Interviewer: The surface this nanobody covers is mostly loops, with helices and a little strand alongside, and it belongs to a glutaredoxin domain-containing protein from Paenibacillus. Numbering runs sequentially along each chain, without an antibody scheme.

The target is: MKIITVYTMPNCVYCTRIKEWLMENQIKYKEVGSNEIVDTDLIDTIQGFPFTIVKEENGDEHTVLGFNIDMLQKLI

The starting nanobody is: QVQLQESGGGLEQPGGSLRLSCATSGVTIADFTTGWYRQAPGKQRELVATFSSDGDTDYADFVEGRFTISRDNAKNTVYLQMNGLRPEDTAVYYCHAPKDDREQGVRLIYWGQGTQVTVSS

A model of the two together, with the target as the first chain:
Amino acid sequence: MKIITVYTMPNCVYCTRIKEWLMENQIKYKEVGSNEIVDTDLIDTIQGFPFTIVKEENGDEHTVLGFNIDMLQKLI
Amino acid sequence: QVQLQESGGGLEQPGGSLRLSCATSGVTIADFTTGWYRQAPGKQRELVATFSSDGDTDYADFVEGRFTISRDNAKNTVYLQMNGLRPEDTAVYYCHAPKDDREQGVRLIYWGQGTQVTVSS
């Protein structure tokens, strides 16, 4: 089972859009707010929000910056 | 064009104070969560303080009540008042600000060049 984590920030229309898209497509995901991030390596990696990490069962990780439907459809 | 310019760093003695400023342009910081990070040599960049669009503040545990973040919306400027400085506060301090990129569907995060704070041991 893939693990999908979406990092968001408050009052972010793109974060709202990606969550709506995920819910419309019945995709299970975890939301983590920007003020909840404690991992300093992750803070340095995130160039903007929404920021999505898709973790495969085999341990492979893929990232998607922004509300990029084309990339999300390929990975999810 | 987004520009962030930190200032106010310098050399201080333990127990001293500094006030950092981050002048911004190309973005309206009152609309976003902004804040300060720091990076010491050989360490990862870590969060110091945030100031939300709603006016809420949050601080890392290591601040221990010694720093105060503030925002002047008219000047589009964020400040960090640093009191009770300790040698372990020695780091480059960065402000950050967001800007929307509608074509990419993303709220981007920008960094300034940083301002050095050095607290003697």

How do they meet?

Designer: Mainly through the binder's CDR3 loop, whose G105, R107 and I109 form backbone hydrogen bonds with target F67, F49 and Q47, respectively. The binder's framework reaches the target around T40 and I43. Structures and outcomes here are computed, with each swap's effect inferred from the predicted interface rather than measured.

Interviewer: What does D100→N + I109→R do?

Designer: That mutant is predicted to bind much more weakly. In the starting design, our current lead, D100 rests on target Y14 and I109 on target F49. The mutant has no reliable placement. A charge beside F49 may be unwelcome, but either swap could be responsible.

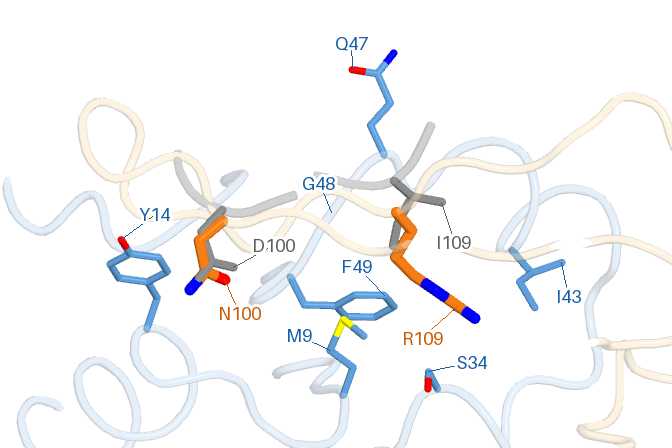
D100→N + I109→R near target M9, Y14, Q47 and F49, with old side chains gray, new ones orange and target residues blue. The close-ups each come from a single predicted structure, whose polar contacts are dashed; only those that persist from model to model count as bonds in the text.

Interviewer: And D100→G alone?

Designer: It is expected to be a far weaker binder, with no trustworthy pose. Glycine removes the side chain that meets target Y14 and may also loosen CDR3.

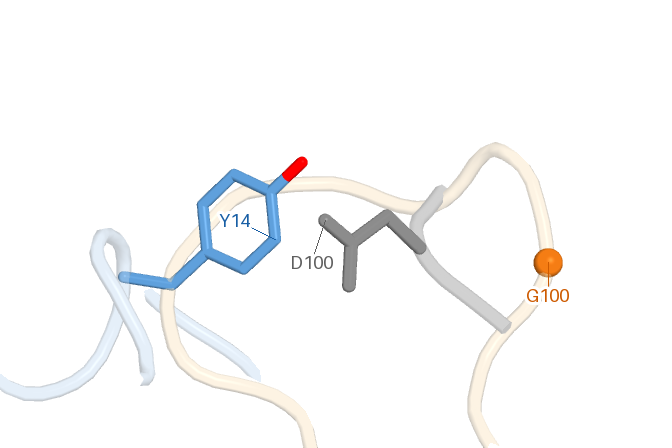
D100→G laid onto the earlier design's pose, beside target Y14.

Interviewer: What about its neighbor, D101→T?

Designer: This is predicted to diminish binding. Both side chains only graze target Y14. Framework Q44 loses contact with target T40, but the local contacts offer no explanation.

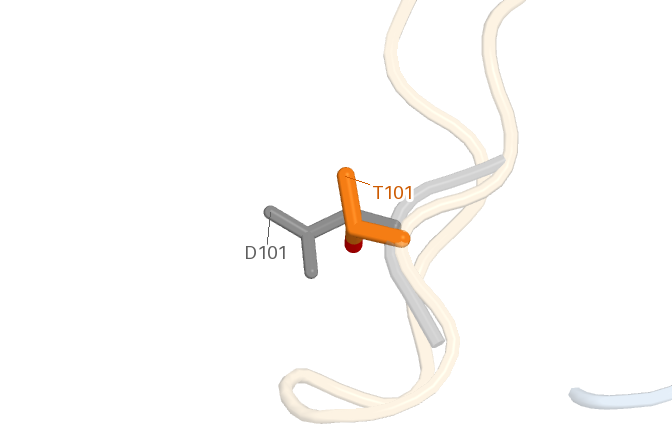
D101→T, with no target residue near enough to draw.

Interviewer: How does R107→P fare?

Designer: It is predicted to bind far more weakly, and its placement becomes uncertain. R107 lies against target M9 and C12 and hydrogen-bonds to the backbones of target N11 and F49. Proline lacks both arginine's reach and a backbone NH, which probably undermines that arrangement.

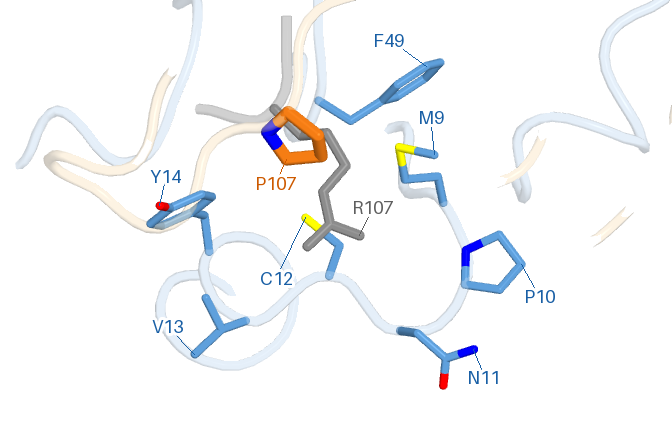
R107→P laid onto the earlier design's pose, near target M9, N11, C12 and F49.

Interviewer: Take P98→G + R102→L.

Designer: Predicted binding is about the same, so the current lead stays. Position 98 loses its faint touch on target M9, while leucine sits more fully on target Y14 than arginine does. Framework R45 gains a salt bridge to target D44, but R107 leaves target C12, so gains and losses may cancel.

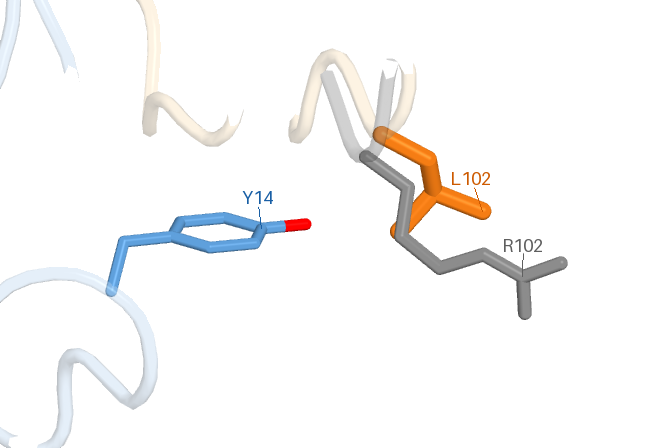
R102→L beside target Y14.

Interviewer: What happens with R102→F + V106→P?

Designer: We expect a much weaker binder, and no dependable pose emerges. R102 only skims target Y14, whereas V106 nestles among target G48, F49, L65 and G66. Proline could distort the backbone there, though the two swaps can't be separated.

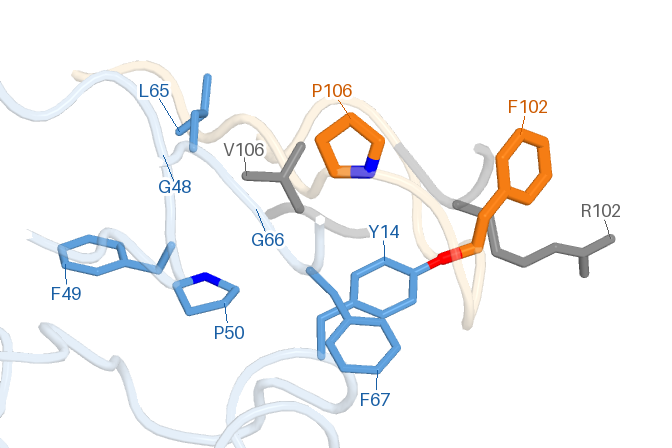
R102→F + V106→P near target Y14, G48, F49, L65 and G66.

Interviewer: And reversing a charge with R107→D?

Designer: That is predicted to diminish binding sharply. Aspartate keeps the contact with target M9 and the backbone bond to target F49, but loses target C12 and N11. Backbone pairing alone seems insufficient, and arginine's length or positive charge probably matters.

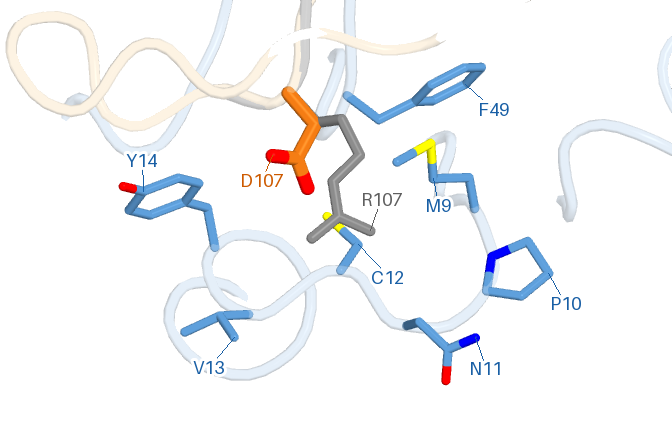
R107→D near target M9, N11, C12 and F49.

Interviewer: What comes of D101→Q + G105→N?

Designer: This mutant is predicted to bind more tightly and becomes the current lead. Asparagine keeps glycine's backbone bond to target F67, while its side chain meets target Y14 and F67 and hydrogen-bonds to target R17. A small amide plausibly suits that mix of rings and charge. Q101 remains at the fringe of target Y14, and framework R45 gains the salt bridge to target D44. Neither swap is isolated, so both carry forward with shared credit.

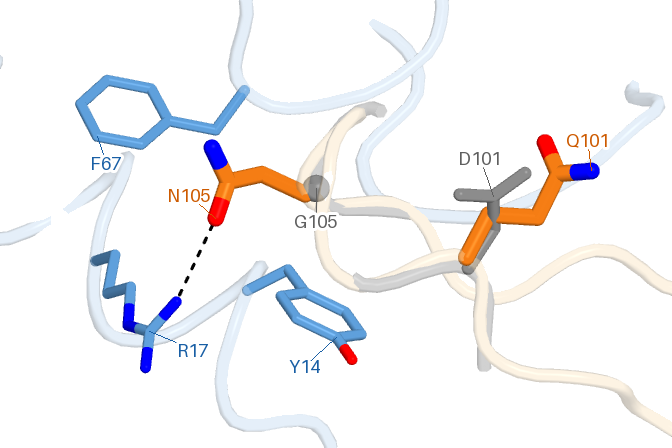
D101→Q + G105→N near target Y14, R17 and F67.

Interviewer: From there, V106→I + I109→E?

Designer: The pair is expected to make a far weaker binder, without a credible pose. V106 contacts target G48, L65 and G66, and I109 now touches target M9 as well as F49. Burying glutamate against those nonpolar side chains could be costly, and the extra bulk at 106 may contribute.

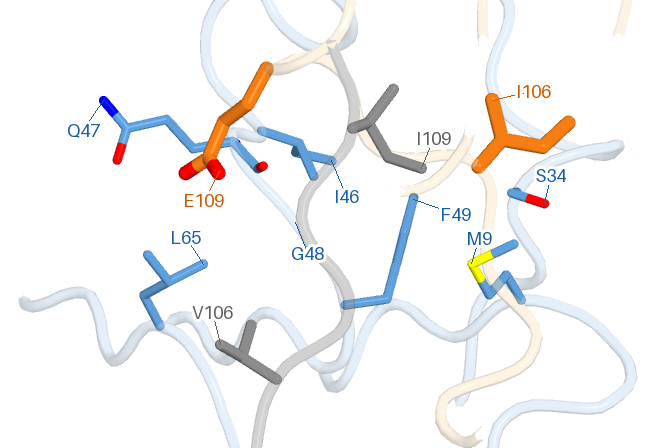
V106→I + I109→E laid onto the earlier design's pose, near target M9, G48, F49 and L65.

Interviewer: How about D100→N + Q104→L?

Designer: It is predicted to bind more weakly. N100 still rests on target Y14 but lacks the hydrogen bond D100 makes to it in the current lead. Position 104 only brushes target G66 and F67 either way. N105 loses its bond to target R17, and R107 its bond to target N11. Aspartate may help organize the loop, though leucine could share the blame.

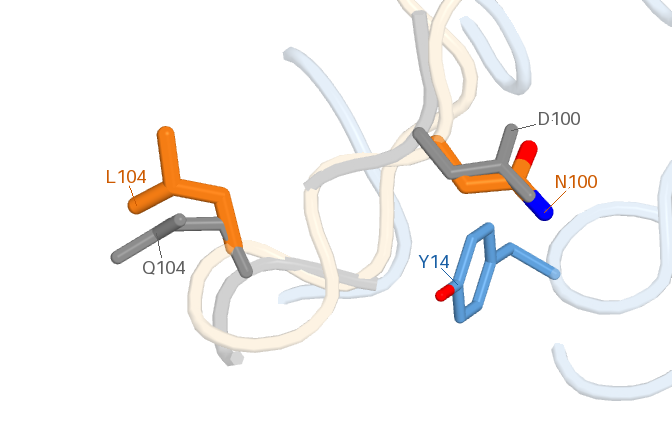
D100→N + Q104→L beside target Y14.

Interviewer: What does P98→E + R102→P give?

Designer: Together they are predicted to boost binding, and both enter the current lead. E98 just reaches target M9, and P102, like arginine, only grazes target Y14. Framework Q44 gains target N35 and V106 regains target F49, while R107 loses target N11 and C12. These contacts don't clearly explain the gain, but moving a proline might favor a useful loop shape.

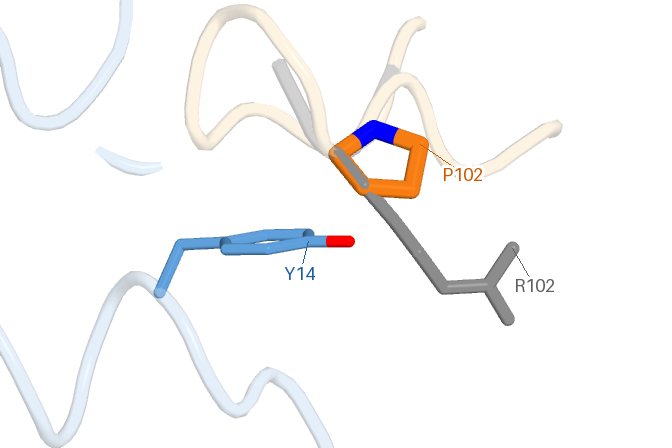
R102→P beside target Y14.

Interviewer: And D31→E, in CDR1?

Designer: Predicted binding is essentially unchanged. Neither acidic side chain makes lasting contact with the target, and the current lead keeps D31.

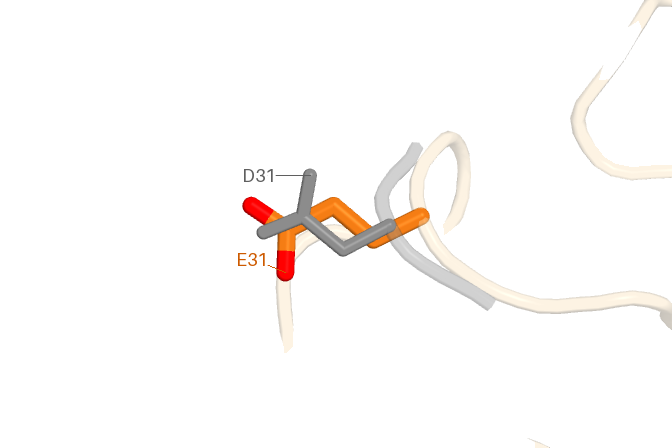
D31→E, with no target residue close enough to show.

Interviewer: What about P102→F + I109→M?

Designer: This is expected to be a weaker binder. Phenylalanine makes fuller contact with target Y14, and methionine keeps isoleucine's contacts with target M9, Q47 and F49. However, the framework loses contacts with target N35, V38 and I43, suggesting that the binder sits differently.

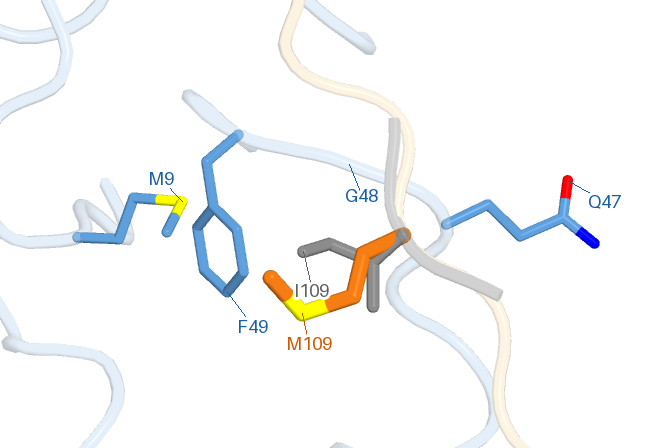
I109→M near target M9, Q47, G48 and F49.

Interviewer: How does V106→I do by itself?

Designer: It is predicted to diminish binding. Isoleucine keeps target G48, L65 and G66 but loses F49, and binder I109 slips off target M9. The space may be too snug for an added carbon.

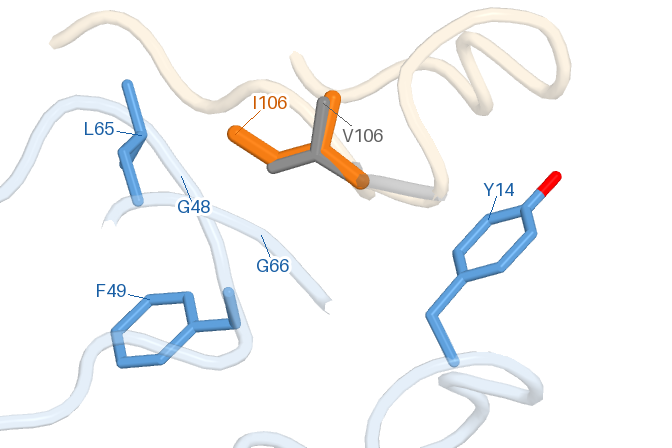
V106→I near target G48, F49, L65 and G66.

Interviewer: And L108→F?

Designer: That mutant is predicted to bind more tightly, making it the current lead. Like leucine, phenylalanine only skims target Q47, G48 and L65. Next door, R107 recovers target C12 and its bond to target N11, although V106 loses target F49. The benefit may be indirect, through how the loop sits.

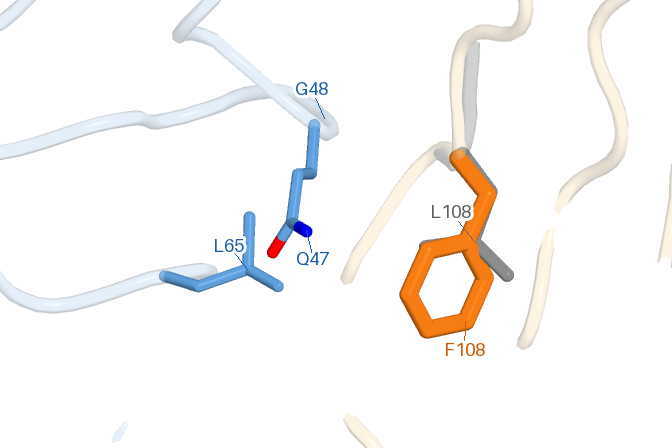
L108→F near target Q47, G48 and L65.

Interviewer: What follows from E98→A + F108→P?

Designer: We expect a much weaker binder. Alanine stays at the edge of target M9, and proline loses the light touch on target L65. D100 leaves target Y14, and N105 loses its bond to target R17. A proline between backbone-paired R107 and I109 could bend the segment, though alanine's part is unknown.

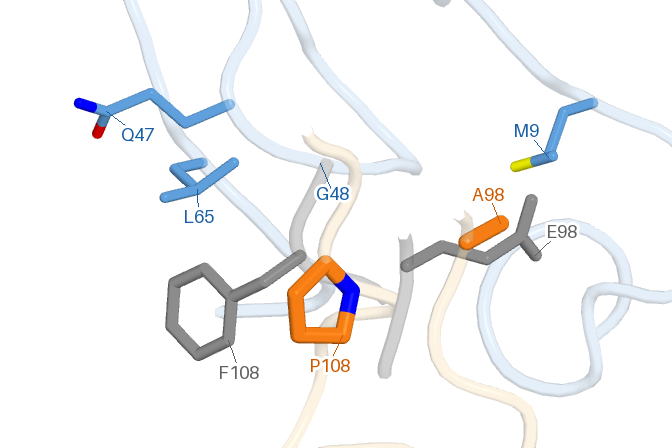
E98→A + F108→P near target M9, Q47, G48 and L65.

Interviewer: Consider D100→P + V106→L.

Designer: These are predicted to diminish binding greatly. Proline retains only a faint contact with target Y14, while leucine keeps valine's neighbors, target G48, L65 and G66. The bonds from N105 to target R17 and from R107 to target N11 disappear. Either swap could be displacing the loop.

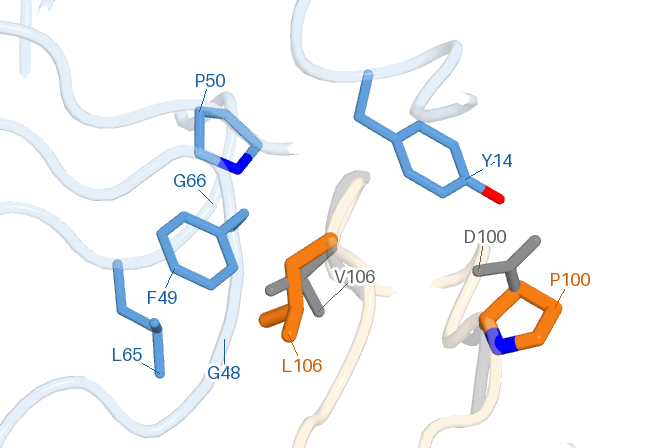
D100→P + V106→L near target Y14, G48, L65 and G66.

Interviewer: What about N105→K + F108→Y?

Designer: It is predicted to bind more weakly. Lysine keeps the contacts with target Y14 and F67 but loses the hydrogen bond to target R17, whose positive charge may repel it. Tyrosine is as peripheral as phenylalanine, yet can't be ruled out as a cause. R107 also loses target N11 and Y14.

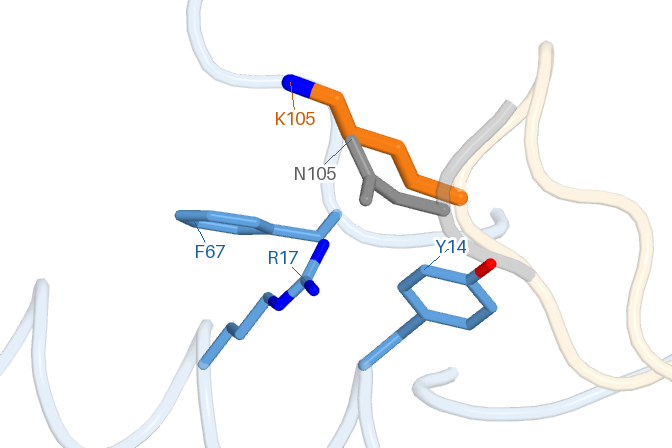
N105→K near target Y14, R17 and F67.

Interviewer: And I109→M by itself?

Designer: Methionine is expected to make a far weaker binder. It keeps target M9, F49 and the backbone bond to target Q47, but loses target G48, while R107 loses target C12. Those changes look modest for such a drop. Isoleucine's branched shape may hold the backbone better than flexible methionine does.

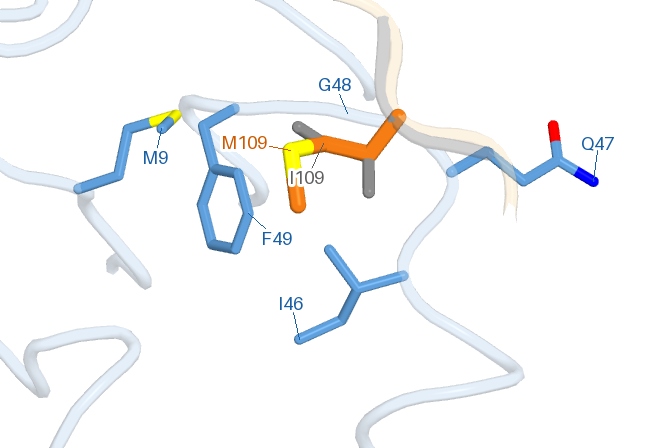
I109→M near target M9, Q47, G48 and F49.

Interviewer: Which design comes out best overall?

Designer: The one carrying P98→E + D101→Q + R102→P + G105→N + L108→F. It is predicted to bind much more tightly than the start, with a confidently modelled interface.

Its sequence is: QVQLQESGGGLEQPGGSLRLSCATSGVTIADFTTGWYRQAPGKQRELVATFSSDGDTDYADFVEGRFTISRDNAKNTVYLQMNGLRPEDTAVYYCHAEKDQPEQNVRFIYWGQGTQVTVSS

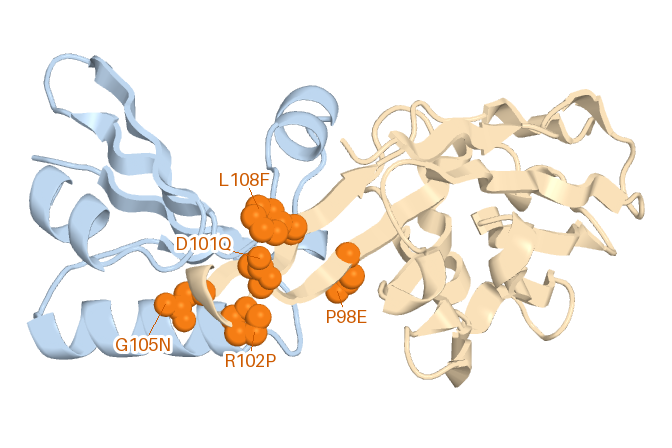
The whole final complex, with the target pale blue, the binder pale orange and side chains that differ from the start as orange spheres.

Interviewer: So what does this target want from a binder?

Designer: The predictions favor a CDR3 whose backbone pairs with target F67, F49 and Q47, with closely fitted side chains along it. That means a small amide, N105, beside target R17 and Y14, and compact V106 against target G48, L65 and G66. It means long, positive R107 across target M9, N11 and C12, and branched, nonpolar I109 on target M9, G48 and F49. Aspartate is favored at binder position 100, against target Y14, and phenylalanine at 108, despite its slight contact.

The framework adds support in the model, with Q39 bonding to target V38 and T40, R45 pairing with target D44, and W111 resting on target I43. Binder Q101, E98 and P102 are favored only as parts of paired swaps.

The predictions argue against replacing D100 or R107, enlarging V106, or putting methionine at 109. They also disfavor prolines at 106 through 108, charges at 109 and lysine at 105, though most of that evidence comes from combined swaps.